Biochemist: The target is D-malate degradation protein R from Enterobacterales, possibly just one domain of it: MARERALTLEALRVMDAIDRRGSFAAAADELGRVPSALSYTMQKLEEELDVVLFDRSGHRTKFTNVGRMLLERGRSCWRRRISSPPMPKRCPAVGKRI

The starting nanobody, numbered sequentially along its chain, is: QVKLEESGGGLVQAGGSLRLSCAASGSTSILIAMGWFRQAPGKEREFVADINLRGGYTYYADSVKGRFTIYRDNYKNTVYLQMNSLKPEDTAVYYCNAADKDGRQGYWGQGTQVTVSS

Structural biologist: The structures and binding effects, however plausible, are computed rather than measured.

Biochemist: What does I32V+D50E+G103L do?

Structural biologist: In CDR2, D50 lies against target R33 and V34, forming a salt bridge with the arginine and a hydrogen bond to the valine's backbone. I32 in CDR1 grazes target A28, D29 and G32, and G103 in CDR3 grazes A25. The variant is predicted to bind far worse, with no reliable pose. Glutamate keeps the charge but may overshoot D50's partners.

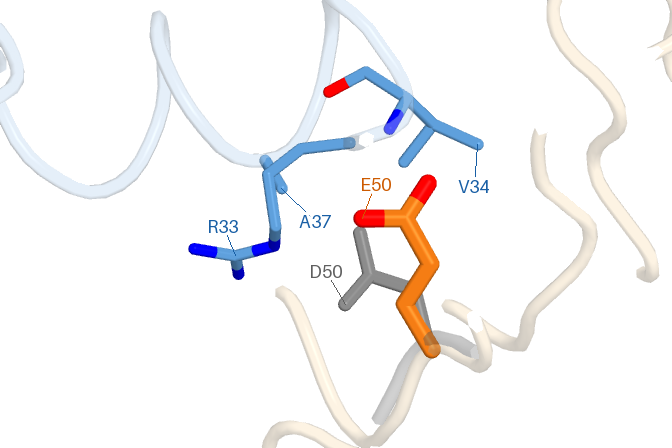
D50E near target R33, V34 and A37, with the old side chain gray, the new one orange and target residues blue. Dashes in these pictures mark polar contacts in a single prediction; the description keeps to bonds found in a majority of the models.

Biochemist: And A33I+K101R?

Structural biologist: A33 in CDR1 rests on target R33 and V34, while K101 in CDR3 brushes D29. The pair is predicted to destabilize the complex greatly, leaving its geometry uncertain. Branched isoleucine may not fit where a methyl group does.

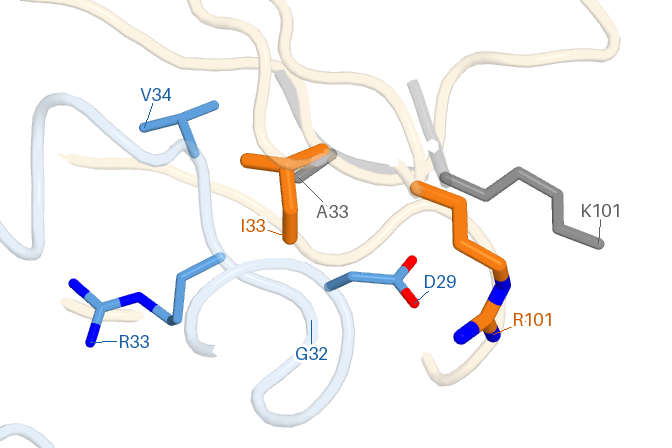
A33I+K101R beside target D29, R33 and V34.

Biochemist: What about N52E+Y59R, both in CDR2?

Structural biologist: N52 hydrogen-bonds to the backbone of target G32, and Y59 lies against R33. By the score, this is far inferior, and no dependable pose emerges. Losing the tyrosine ring and putting a positive charge beside the target's arginine could both hurt.

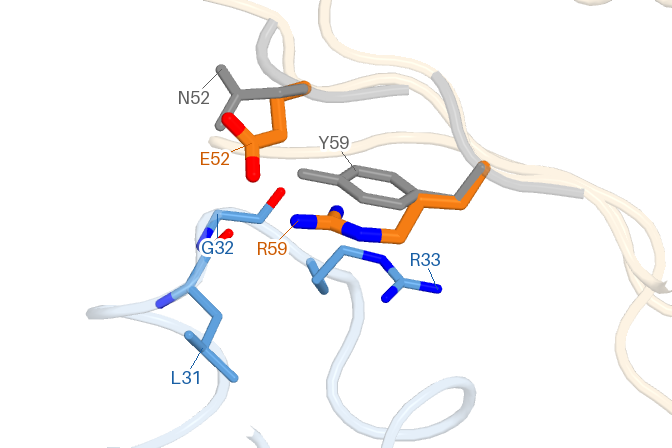
N52E+Y59R beside target L31, G32 and R33.

Biochemist: How does A33I+D50G+N52F fare?

Structural biologist: These three contact the target's loop from G32 to V34. Predicted binding is much worse, without a trustworthy placement. The swaps remove the side chains behind a salt bridge and two hydrogen bonds, which probably costs more than added hydrophobic bulk can repay.

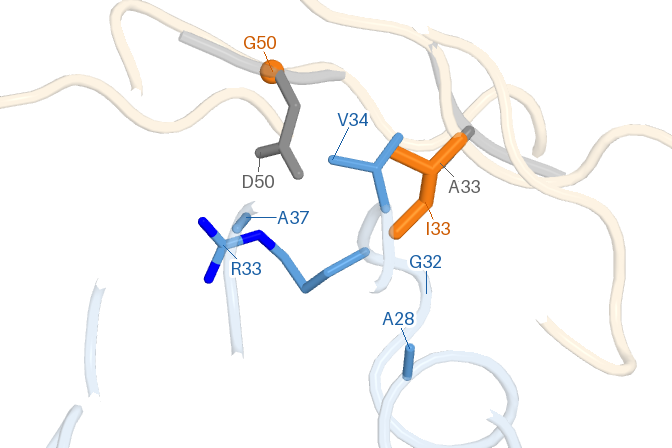
A33I and D50G near target G32, R33 and V34.

Biochemist: What happens with I30S+R104Y?

Structural biologist: Neither I30 in CDR1 nor R104 in CDR3 has a steady target contact. The score is essentially unchanged. Y104 skims target A25 and P35, S30 has no steady partner, and binder N52 now nestles against G32. These additions seem too small to matter, and the starting nanobody remains the best design so far.

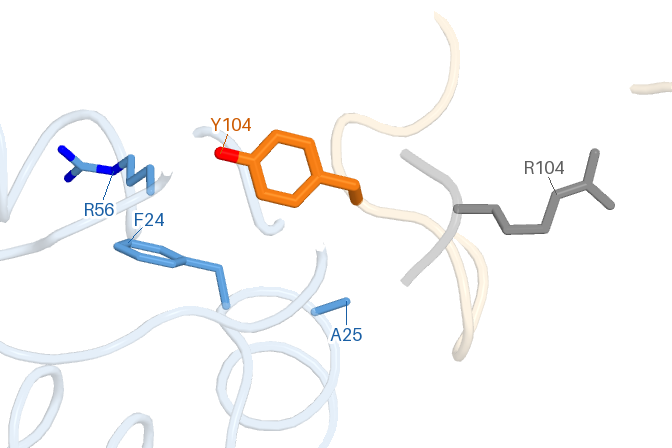
R104Y near target F24, A25 and R56.

Biochemist: And Y59D+K101N+Q105F?

Structural biologist: Y59 leans on target R33, K101 brushes D29, and Q105 in CDR3 sits against P35. A large destabilization is predicted, with no convincing pose. Aspartate could in principle pair with the arginine, but may be a poor substitute for a broad ring.

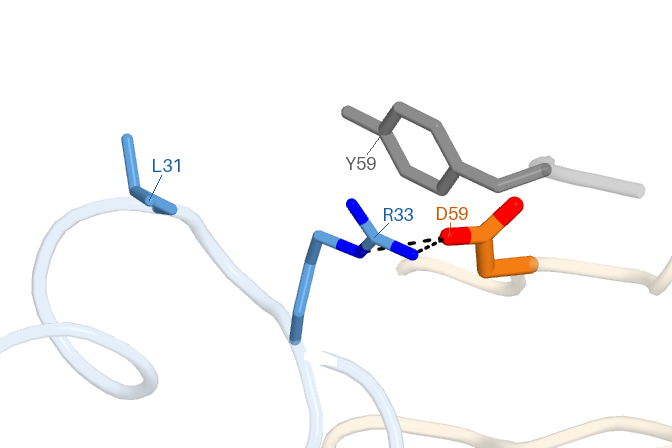
Y59D beside target L31 and R33.

Biochemist: What comes of D50E+Y59T+A98G?

Structural biologist: D50 and Y59 both engage target R33, and A98 in CDR3 lightly touches V34. The result is far inferior by the score and cannot be placed reliably. Altering two of the arginine's partners at once plausibly loosens the hold on that loop.

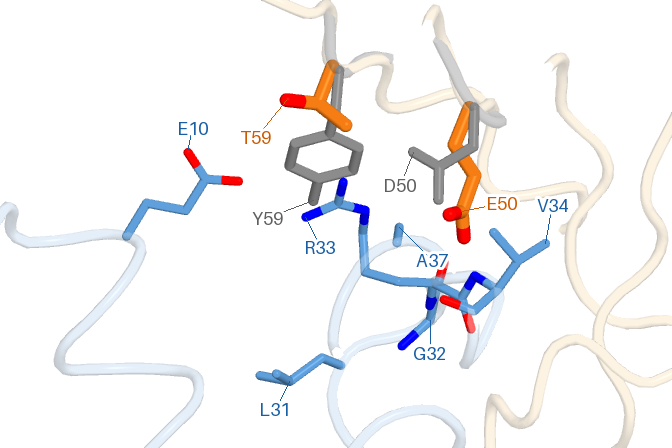
D50E+Y59T near target E10, R33 and V34.

Biochemist: How about Y59S+G103W?

Structural biologist: The tyrosine covers target R33, while the glycine only skims A25. This pair is predicted to bind much worse, and its pose is unresolved. Serine keeps a hydroxyl but lacks the ring's reach; tryptophan could also be awkward in CDR3.

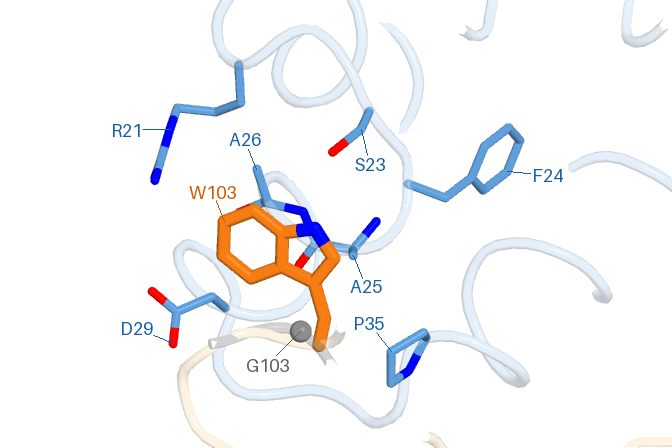
G103W near target F24, A25 and P35.

Biochemist: And Y59W+N97H?

Structural biologist: Y59 meets target R33, and N97 in CDR3 meets V34. The complex is predicted to be strongly destabilized, with no credible arrangement. An aromatic ring at 59 may not be enough, although histidine could instead be crowding the target's valine.

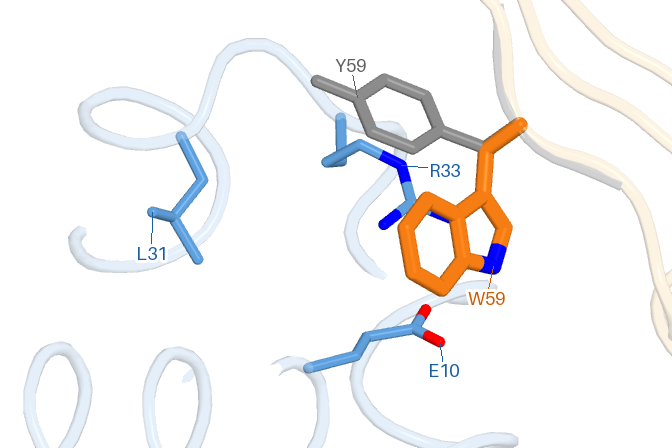
Y59W near target E10, L31 and R33.

Biochemist: What does G35L+D50E+Q105F give?

Structural biologist: G35 in CDR1 grazes target V34, D50 holds R33 and V34, and Q105 contacts P35. The score marks it as far inferior, and the pose is unreliable. D50E is again suspect, but leucine may also need space that isn't there.

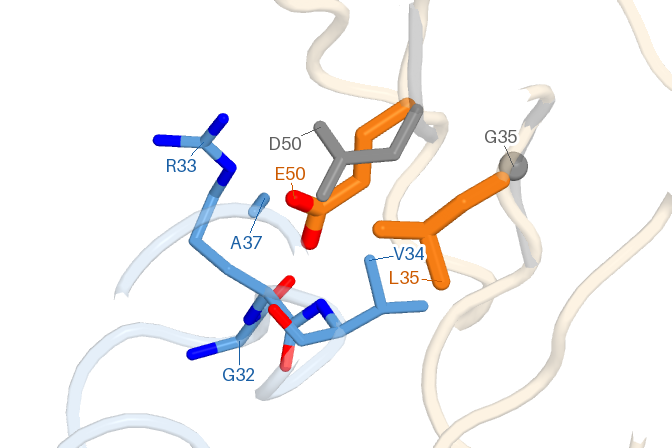
G35L and D50E near target R33, V34 and A37.

Biochemist: What about I32V+G103R?

Structural biologist: I32 lightly touches target A28, D29 and G32, and G103 just reaches A25. This variant is predicted to bind better and becomes the best design so far. V32 now grazes only D29, and R103 still skims A25. Binder N52 settles against target G32, while N97 loses its packing against V34. The smaller valine may let the loops seat differently, but the contacts don't clearly explain the gain.

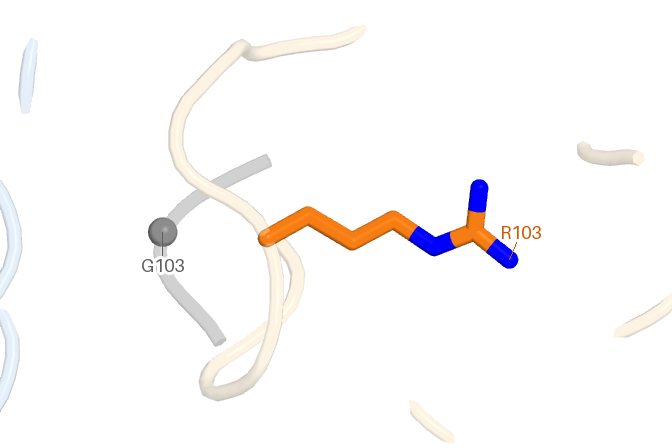
G103R, with no target residue close enough to be drawn.

Biochemist: From that design, what does I30S+N52Q+D100E do?

Structural biologist: I30 and CDR3's D100 lack steady partners, whereas N52 touches target G32 and hydrogen-bonds to its backbone. The combination is superior by the score, making it the best design so far. Q52 keeps the contact without the hydrogen bond, and S30 and E100 have no steady contacts. Elsewhere, binder Y59 gains packing and a hydrogen bond with target E10, and K101 forms a salt bridge with D29. The benefit therefore looks indirect, and no single swap can be credited.

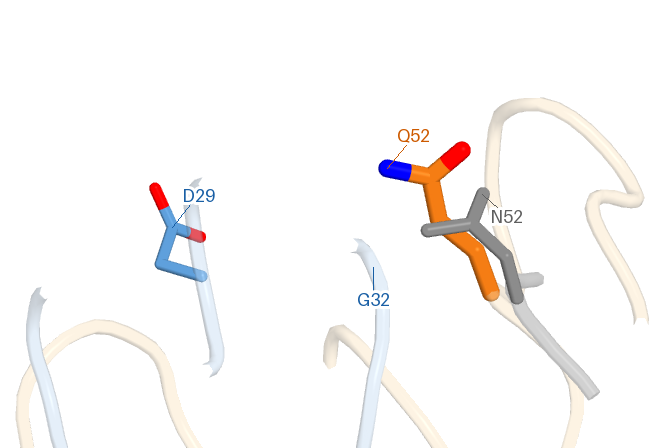
N52Q beside target D29 and G32.

Biochemist: And V32I+D50P+Q52W on top of that?

Structural biologist: V32 brushes target D29, D50 still grips R33 and V34, and Q52 rests on G32. The prediction is for far worse binding, with no settled pose. Proline cannot make the salt bridge and may distort the strand, while tryptophan may crowd the target's loop.

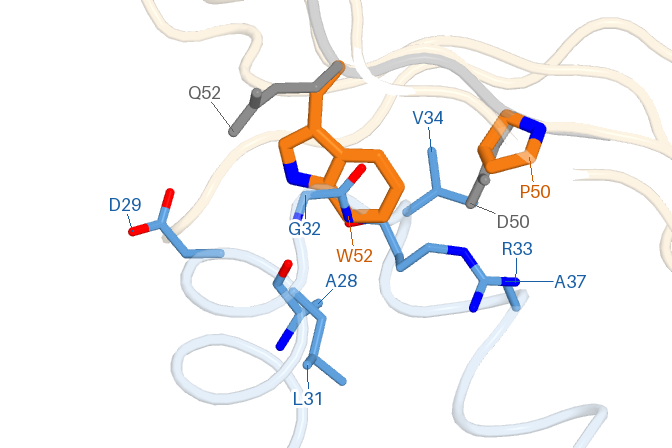
D50P and Q52W near target G32, R33 and V34.

Biochemist: How does M34A+D50N+Y59I come out?

Structural biologist: M34 in CDR1 skims target V34, D50 pairs with R33, and Y59 spans E10 and R33. Together the swaps are predicted to destabilize the complex severely, and no firm pose remains. Asparagine lacks the charge and isoleucine the hydroxyl, so two polar links are probably lost.

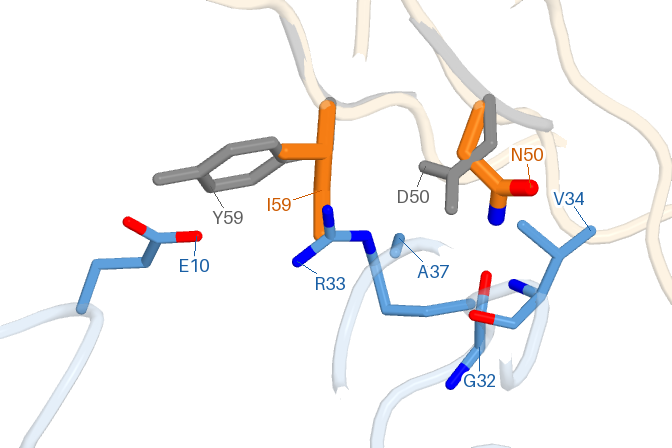
D50N and Y59I near target E10, R33 and V34.

Biochemist: What about E100D+R103G, restoring two starting residues?

Structural biologist: E100 has no steady contact, and R103 only grazes target A25 and P35. The variant is far inferior by the score, with no dependable placement. Such sparse contacts don't explain that. Perhaps these residues shape CDR3 in a way the present design relies on.

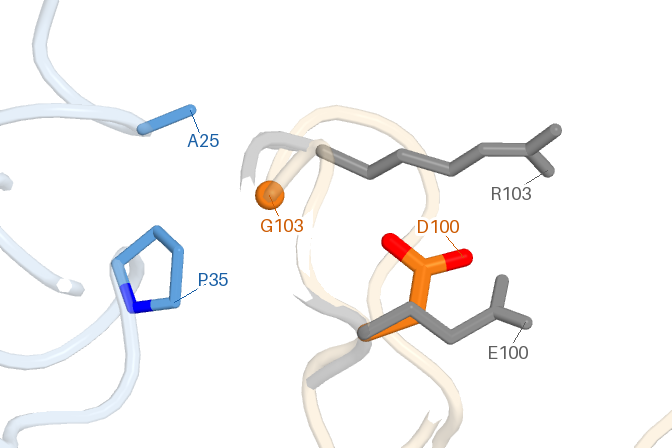
E100D+R103G near target A25 and P35.

Biochemist: And A33S+N97L+D102A?

Structural biologist: A33 sits against target V34, N97 brushes V34 and S36, and D102 in CDR3 lies near the like-charged D29. Binding is predicted to be much worse, and the pose is uncertain. Any relief from repulsion may be outweighed by a polar serine beside the target's valine or a poorly fitting leucine.

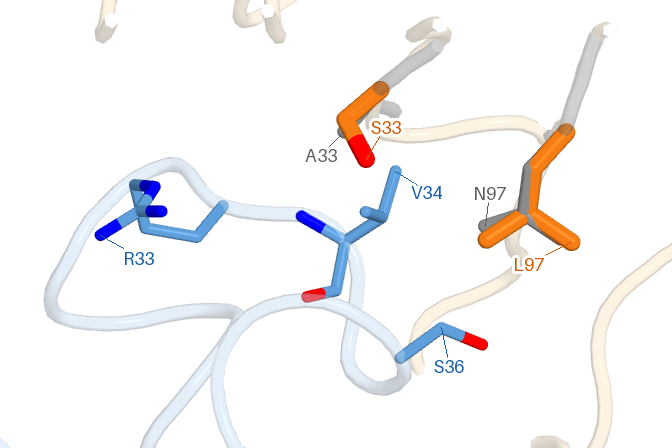
A33S and N97L near target R33, V34 and S36.

Biochemist: What happens with Q52F+R103G?

Structural biologist: Q52 lies on target G32, and R103 skims A25 and P35. The predicted effect is a large destabilization, without a reliable pose. Both variants that return 103 to glycine fare badly, but so does every one with an aromatic at 52, so either swap could be responsible.

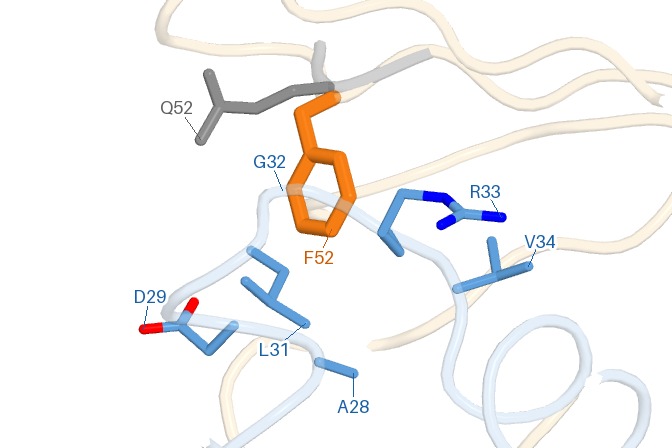
Q52F near target D29, G32 and R33.

Biochemist: How about D50I+N97K+R104Q?

Structural biologist: D50 holds target R33 and V34, and N97 grazes V34 and S36. In the best design so far, R104 lies against target F24 and hydrogen-bonds to S39. By the score this is far inferior, with no trustworthy pose. Isoleucine cannot make D50's polar bonds, and glutamine may be too short to replace the arginine.

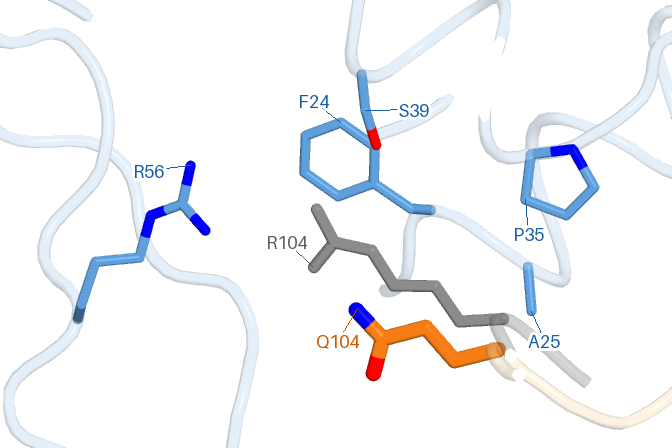
R104Q near target F24, P35 and S39.

Biochemist: Which design is best overall?

Structural biologist: The one carrying I30S+I32V+N52Q+D100E+G103R, which has a confidently modelled interface and is predicted to bind far better than the start: QVKLEESGGGLVQAGGSLRLSCAASGSTSSLVAMGWFRQAPGKEREFVADIQLRGGYTYYADSVKGRFTIYRDNYKNTVYLQMNSLKPEDTAVYYCNAAEKDRRQGYWGQGTQVTVSS

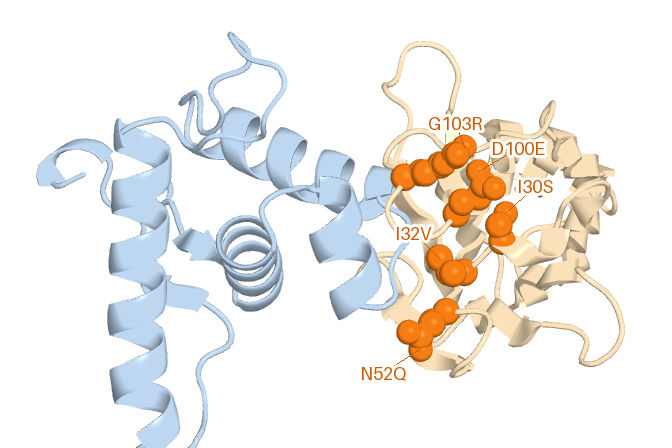
The final complex, with the target pale blue, the binder pale orange and side chains differing from the start as orange spheres.

Biochemist: So what does this target want from a binder?

Structural biologist: The predictions favor a close fit around its loop from G32 to V34. That means a short acid, D50, for target R33 and the V34 backbone; tyrosine at 59, bridging R33 and E10; small A33 and A99 against V34; and an amide at 52 against G32. In CDR3, basic K101 pairs with target D29, and R104 reaches F24 and S39. Framework aromatics F37, F47 and W108 cover the target's helix from S36 to Y40, while E46 meets Y40 and E44 hydrogen-bonds to Q43, none of them tested by a swap.

The predictions also favor keeping V32, E100 and R103, despite their scant contacts. They argue against replacing D50 or Y59, even conservatively, changing A33 or N97, or putting an aromatic at 52. Since every step combines swaps, these warnings are inferences from recurring patterns.